# Interface mutations in a nanobody against a cytochrome b5-like protein

## The covered surface

The target is a cytochrome b5-like protein from Protostomia, and the binder is a nanobody. The target surface under study is mixed: short stretches of helix, the edges of strands, and the loops between them. Greasy side chains lie beside acidic ones, so a binder can use both nonpolar packing and charge.

Target sequence: MPLNEVKVPMKEYSREEVKKHCNQQDCWIIIDRQVYDVTQYLAEHPGGVDVILEYGGRDATAAFLQKGHSADAEEILSSYLIGSLRT

Starting nanobody, the first reference: QVQLQESGGGLVQPGGSLRLSCAASGDLFRLISMGWYRQAPGHQRELVAVKYGFIYTEYTESVKGRFTISRDNARKMVYLQMNSLKPEDTAVYYCNANLPVGPVGSRDKENYWGQGTQVTVSS

Predicted complex (target, then binder):
Amino acid sequence: MPLNEVKVPMKEYSREEVKKHCNQQDCWIIIDRQVYDVTQYLAEHPGGVDVILEYGGRDATAAFLQKGHSADAEEILSSYLIGSLRT
Amino acid sequence: QVQLQESGGGLVQPGGSLRLSCAASGDLFRLISMGWYRQAPGHQRELVAVKYGFIYTEYTESVKGRFTISRDNARKMVYLQMNSLKPEDTAVYYCNANLPVGPVGSRDKENYWGQGTQVTVSS
């Protein structure tokens, strides 16, 4: 049997992969086909956890776009980016 | 490292239009924003327009209604459409990109700059 190469973690994720990350201790969200690991944000902002956790493992694009945004909010979001959805 | 290259500058008459382009190369992973600054001789470099990843866009007051910033993320491009140009718009225009540095969640960030493209508005 040939040995398989050890695969390096990819920056592209399926929706099924993202869906597994739906807990306060391991929370990913999708915005505009980009995947964010917001676990550390939830840990640092416990007062807002329920709102964000509602979208854990899911697509939050519509909710994010409906809310008014600041430069600071978009800058913060960018710092949690881990990859994109696989086409 | 990110590298930025502006193009589209030139000489135009008052009331004319130009479209500036900025091509980015390198890793734009976690890009915060891209934008345009300008610097006239004897003046500080000033913000013209900046566009974040989703909705937030900002313009300096003197260009509102005349300039429009847009981004093409697939091509790693940012554009500045400049209409109704005035002599006071004469400057070197610089493309800018802002990216976080450090681990996921870090608020540390860096700015990257192009070499600039000259825009001259004169009779």

Both chains are numbered sequentially as shown. On the target, V8, P9, M10, L81 and I82 form a nonpolar area. E74, E75, S78 and S79 offer acidic and polar groups, L3 and N4 lie near the N-terminus, and I31 and F64 provide another greasy area. The structures are computed, and the labels of better and worse rest on computed interface scores, not on measured affinities. Whether any of these designs really binds is unknown.

The starting nanobody has no reliably modelled placement on the target, so its residues cannot be assigned contacts.

## CDR2 and CDR1

The first mutant carries Y to L at position 56, in CDR2. What Y56 touches in the reference is unresolved. Predicted affinity is lower, and the reference stays. L56 has no dependable placement either, so contacts cannot explain the drop.

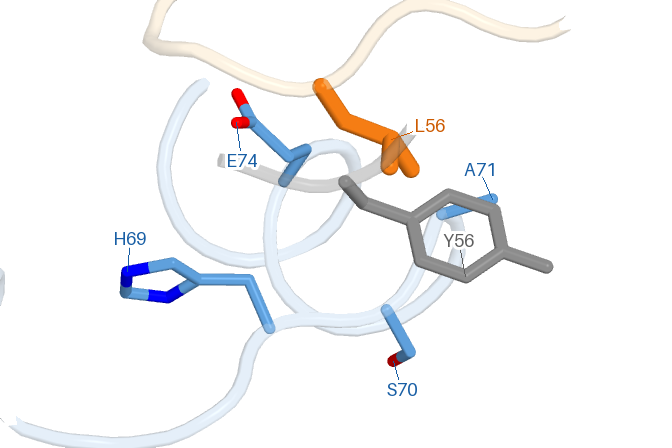
Close-up of Y to L at position 56, with the old side chain in gray, the new one in orange and target residues H69, S70, A71 and E74 in blue. Here and below, any dashes link polar atoms that lie close in one sampled model; only those that persist from model to model count as bonds in the text.

The next mutation is L to H at position 31, in CDR1, where the contacts of L31 are equally unresolved. The mutant is less likely to bind, by the model, and is not carried forward. H31 swaps a nonpolar side chain for a polar one, but without a trustworthy pose the cause stays open.

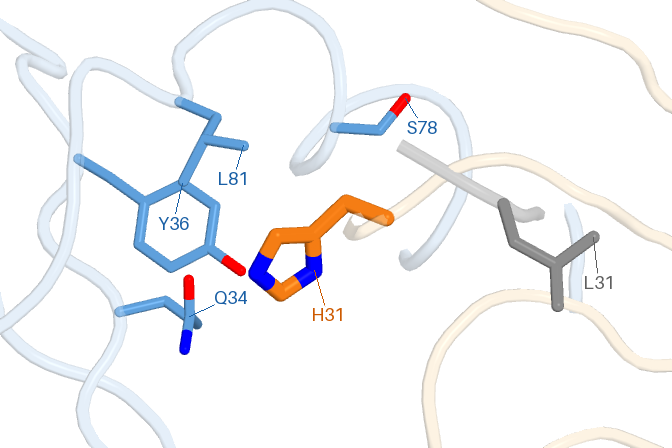
Close-up of L to H at position 31, with target residues Q34, Y36, S78 and L81.

Also in CDR1, F becomes L at position 29. No contacts can be given for F29. This mutant is disfavored by the calculation, and the reference is kept. L29 remains without a settled pose; the loss of an aromatic ring may matter, though this is only an inference.

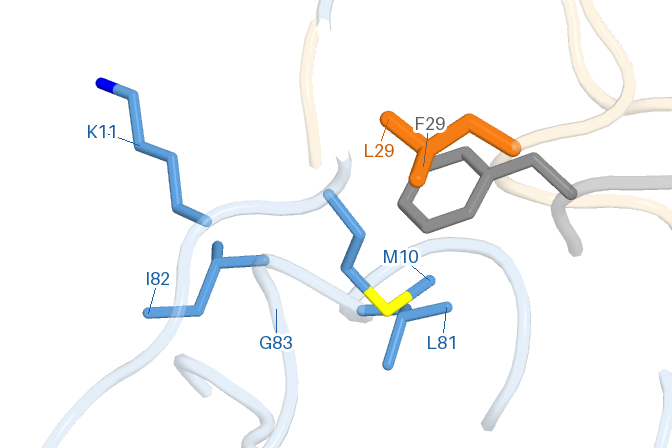
Close-up of F to L at position 29, with target residues M10, K11, L81, I82 and G83.

The same residue, F29, now changes to W. This mutant is predicted to bind better and becomes the new reference. A reliable pose appears: the W29 side chain hydrogen-bonds to the backbone of the target's V8 and packs against V8, P9, M10, L81 and I82. The likely reason is that tryptophan combines a large aromatic surface with a polar group, which phenylalanine lacks.

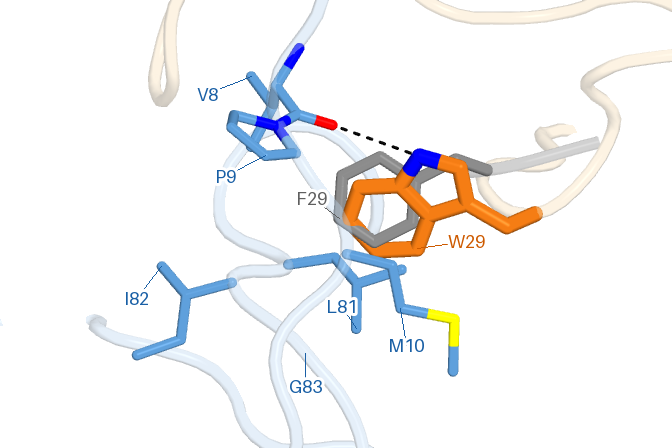
Close-up of F to W at position 29, with the old binder laid onto the new pose and target residues V8, P9, M10, L81, I82 and G83.

## CDR3 and CDR2

With W29 in place, the next mutation is S to Y at position 106, in CDR3. S106 makes only marginal contact with the target's S79. Predicted affinity is far lower, so the reference is unchanged. The model gives Y106 no dependable placement, and the contacts do not show why.

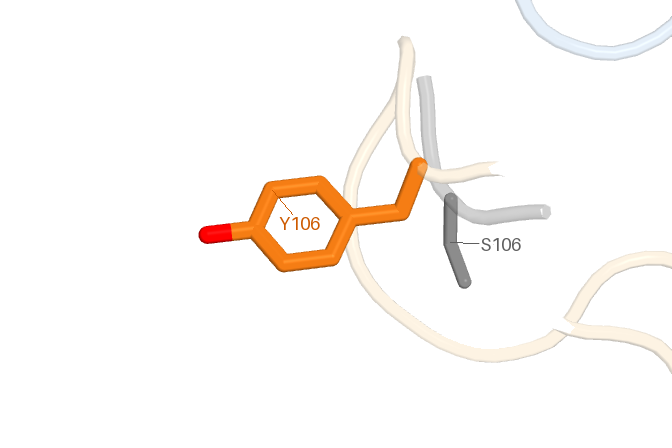
Close-up of S to Y at position 106, with no target residue close enough to be drawn.

Y to L at position 56 is then tried on the new reference. Here Y56 packs against S70 and A71, and its backbone hydrogen-bonds to E74. The mutant is predicted to bind worse and is dropped. No reliable contacts are seen for L56, so the cause cannot be read from the interface.

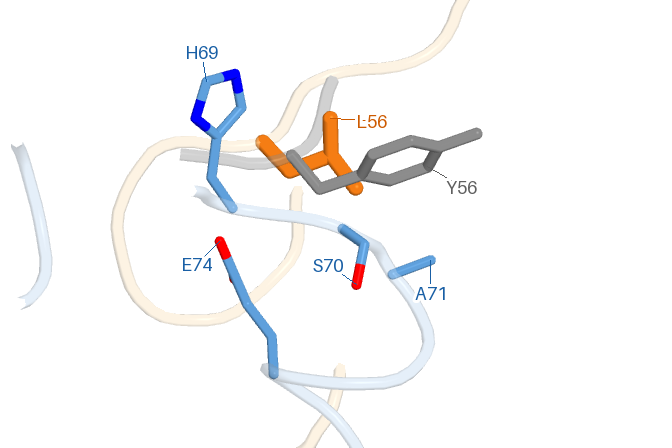
Close-up of Y to L at position 56 in the W29 background, with target residues H69, S70, A71 and E74.

The following mutant combines three mutations: G to Q at position 53 in CDR2, and N to R at position 98 and S to Y at position 106 in CDR3. In the reference, the G53 backbone hydrogen-bonds to E74, N98 has no stable target contact, and S106 grazes S79. The triple mutant is strongly favored by the calculation and becomes the reference.

Q53 keeps the backbone bond to E74. R98 forms a salt bridge with E75, an apt pairing of opposite charges, while Y106 packs on L3 and hydrogen-bonds to S79 through its backbone. Elsewhere, I32 gains packing on S78, and Y52 packs on and hydrogen-bonds to E75. In exchange, V104 loses V8, R107 loses I76, and K109 loses its salt bridge with E75. The gain belongs to the set: no variant isolates Q53 or R98, and Y106 alone fares far worse in the earlier background.

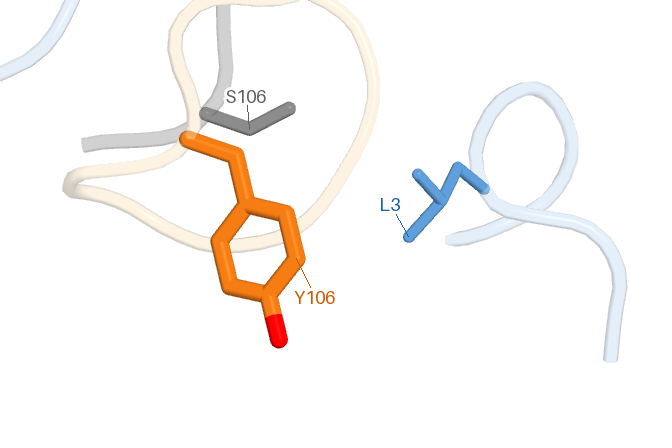
Close-up of S to Y at position 106 within the triple mutant, with target residue L3.

## Contacts across the three loops

Another triple mutant pairs I to K at position 32 in CDR1 with V to P at position 101 and E to D at position 110 in CDR3. I32 packs against E75 and S78, V101 packs on L3 and N4, and E110 makes slight contact with N4. By the model, this mutant is far less likely to bind, and it is set aside. None of the three new residues has a confident placement. Lysine and proline both differ sharply from the side chains they replace, but the blame cannot be divided among the mutations here.

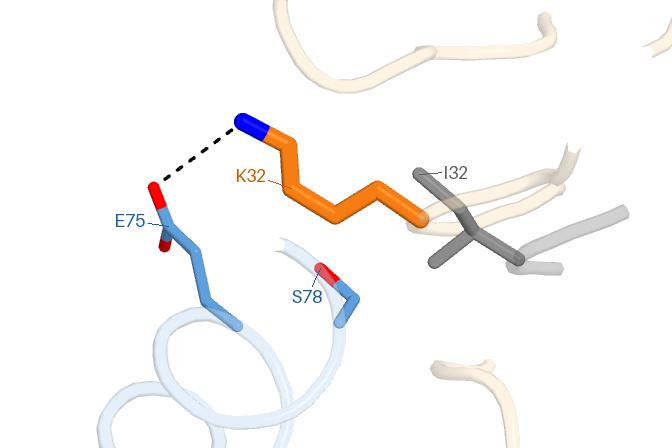
Close-up of I to K at position 32 within the triple mutant, with target residues E75 and S78.

The next mutant joins W to S at position 29, Q to K at position 53 and G to L at position 105. W29 holds the nonpolar area around V8, P9, M10, L81, I82 and G83 and hydrogen-bonds to the V8 backbone. Q53 bonds to E74 through its backbone, and G105 shares a backbone-to-backbone hydrogen bond with S79. Predicted affinity is far lower, and the reference stands. The pose is lost at all three positions. Serine is too small to replace tryptophan's packing, which probably contributes, although the other two mutations may as well.

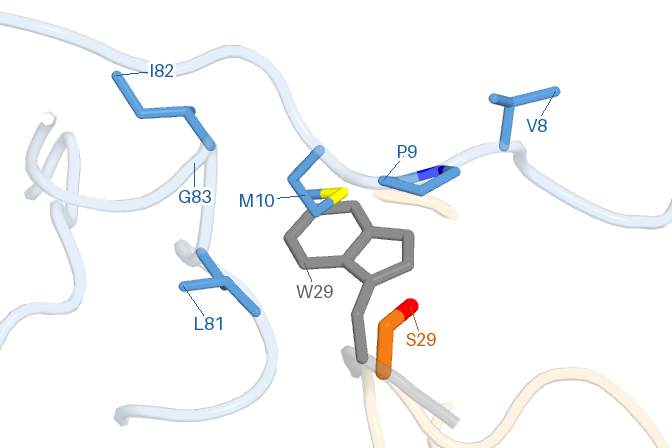
Close-up of W to S at position 29 within the triple mutant, with target residues V8, P9, M10, L81, I82 and G83.

## CDR3 and CDR1

E to D at position 110 is now tested alone. E110 only brushes N4. Even so, the mutant is heavily disfavored by the calculation and is not kept. D110 has no lasting target contact, and V101 loses its packing on L3, while Q53 gains a hydrogen bond to Q34 and R98 packs on E75. Aspartate keeps the charge but is shorter, so it may reach less far; such a small lost contact hardly accounts for so large a drop.

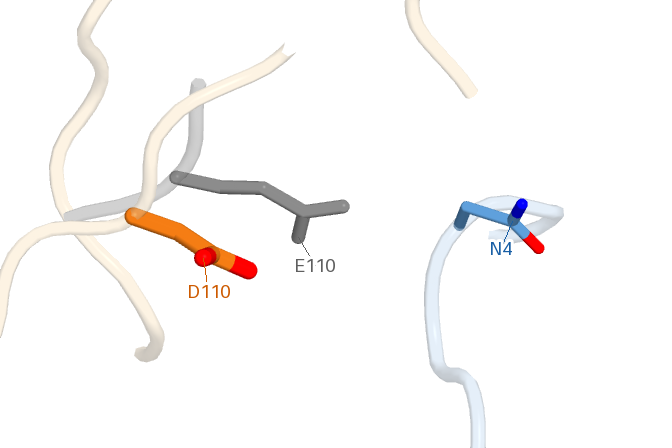
Close-up of E to D at position 110, with target residue N4.

Nearby in CDR3, G changes to L at position 102. G102 forms a backbone-to-backbone hydrogen bond with L3. The mutant is predicted to bind much worse, leaving the reference as it was. L102 has no trusted pose; the added bulk may be hard to fit where glycine has no side chain.

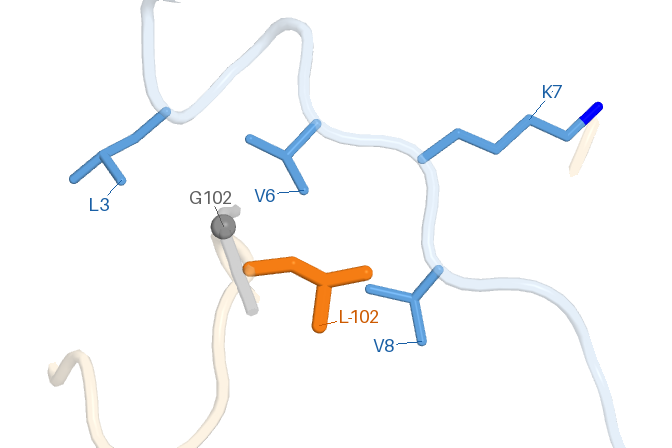
Close-up of G to L at position 102, with the variant laid onto the earlier design's pose and target residues L3, V6, K7 and V8.

In CDR1, D becomes I at position 27. D27 makes a faint contact with K7. Predicted affinity is much lower, and the mutation is discarded. I27 has no stable contact, R30 loses V8, and V101 loses L3 and N4, while R107 gains I76. One plausible factor is the loss of a negative charge near the target's positive lysine.

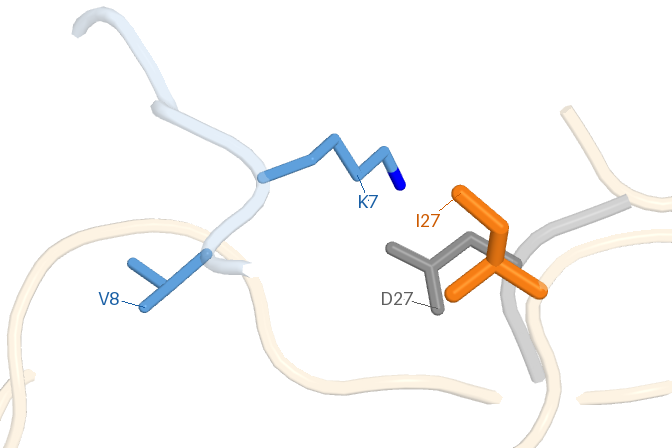
Close-up of D to I at position 27, with target residues K7 and V8.

## CDR2 and CDR3 revisited

Position 56 now changes from Y to V. Y56 still packs on S70 and A71, with its backbone bonded to E74. Predicted affinity is essentially unchanged, and the reference keeps Y56. V56 preserves the backbone bond and packs on H69, S70, A71 and E74. Elsewhere, D108 gains L3 and I55 loses L65. Valine's small nonpolar side chain seems able to stand in for the tyrosine here.

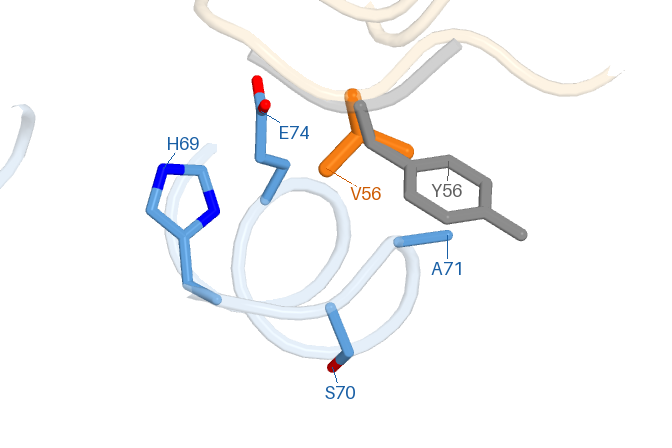
Close-up of Y to V at position 56, with target residues H69, S70, A71 and E74.

In CDR3, R is replaced by G at position 107. R107 forms a salt bridge with E44 and a hydrogen bond to Y80. The calculation disfavors this mutant, so R107 remains. G107 only skims S79; with no charged side chain, it cannot pair with the acidic E44, which probably explains the decline.

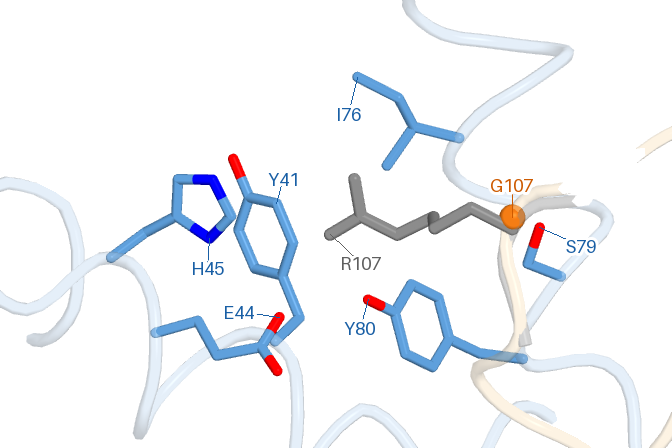
Close-up of R to G at position 107, with target residues Y41, E44, H45, I76, S79 and Y80.

Position 102 is changed again, this time from G to V. At stake is the same backbone-to-backbone bond between G102 and L3. This mutant is far less likely to bind, by the model, and is rejected. V102 has no reliable placement, and its extra bulk over glycine is again the likeliest difficulty.

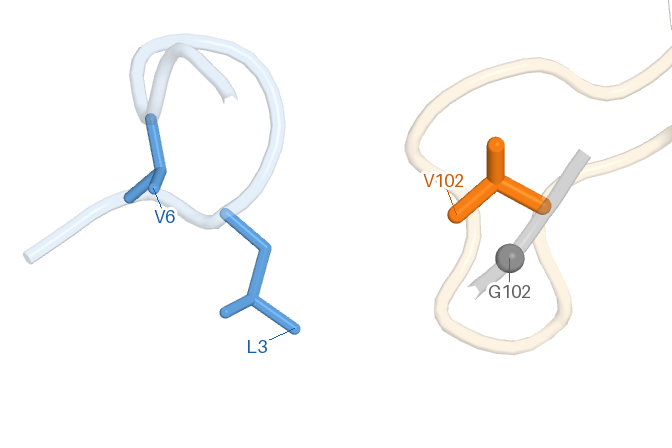
Close-up of G to V at position 102, with target residues L3 and V6.

In CDR2, F changes to I at position 54. F54 packs on I31, D32, F64 and E74, and its backbone hydrogen-bonds to E74. The mutant is favored by the calculation and becomes the reference. I54 keeps the backbone bond and the packing on I31, F64 and E74, but gives up D32. A smaller nonpolar side chain may suit this site better, though the contacts alone do not show a clear gain.

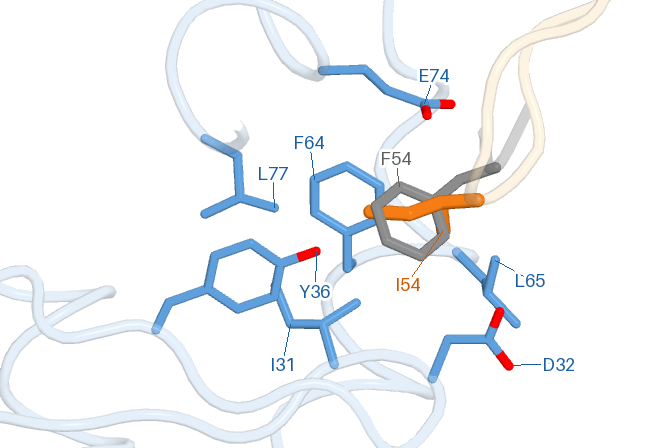
Close-up of F to I at position 54, with target residues I31, D32, Y36, F64, L65, E74 and L77.

## The complete interface

The last reference is the best design overall, and it is predicted to bind far better than the starting nanobody. It differs from the start by W29, Q53, I54, R98 and Y106.

Final sequence: QVQLQESGGGLVQPGGSLRLSCAASGDLWRLISMGWYRQAPGHQRELVAVKYQIIYTEYTESVKGRFTISRDNARKMVYLQMNSLKPEDTAVYYCNARLPVGPVGYRDKENYWGQGTQVTVSS

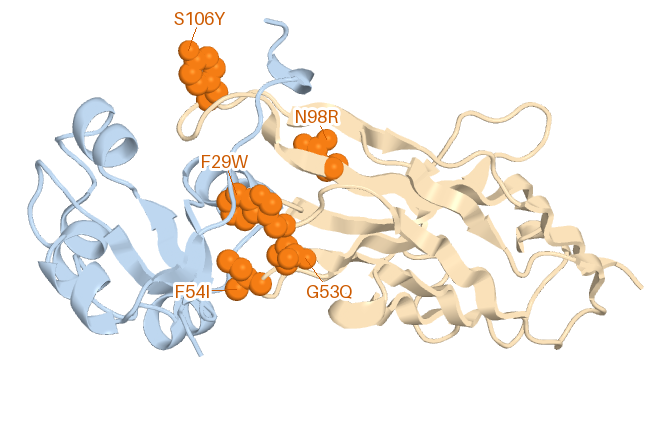
The whole final complex, with the target in pale blue, the binder in pale orange and the side chains that differ from the start as orange spheres.

## What this target wants from a binder

The predictions favor a large aromatic side chain at position 29, where tryptophan covers the target's V8, P9, M10, L81 and I82. Leucine fares worse there, and serine appears only in a failing triple mutant.

In CDR2, the backbone of positions 53 to 56 gathers around E74. Isoleucine is preferred over phenylalanine at position 54, beside I31 and F64. Position 56 accepts tyrosine or valine about equally, but not leucine in the backgrounds tried.

In CDR3, arginine at position 107 suits E44, and R98 faces E75. The benefit of R98, Q53 and Y106 is established only as a set, and Y106 depends on its surroundings. Glycine is strongly preferred at position 102, where both leucine and valine fare far worse.

The predictions also advise keeping D27 and E110, even though their direct contacts are slight. What to avoid, then, is bulk at position 102, loss of charge at positions 27 and 107, and the assumption that a residue with little contact is free to change.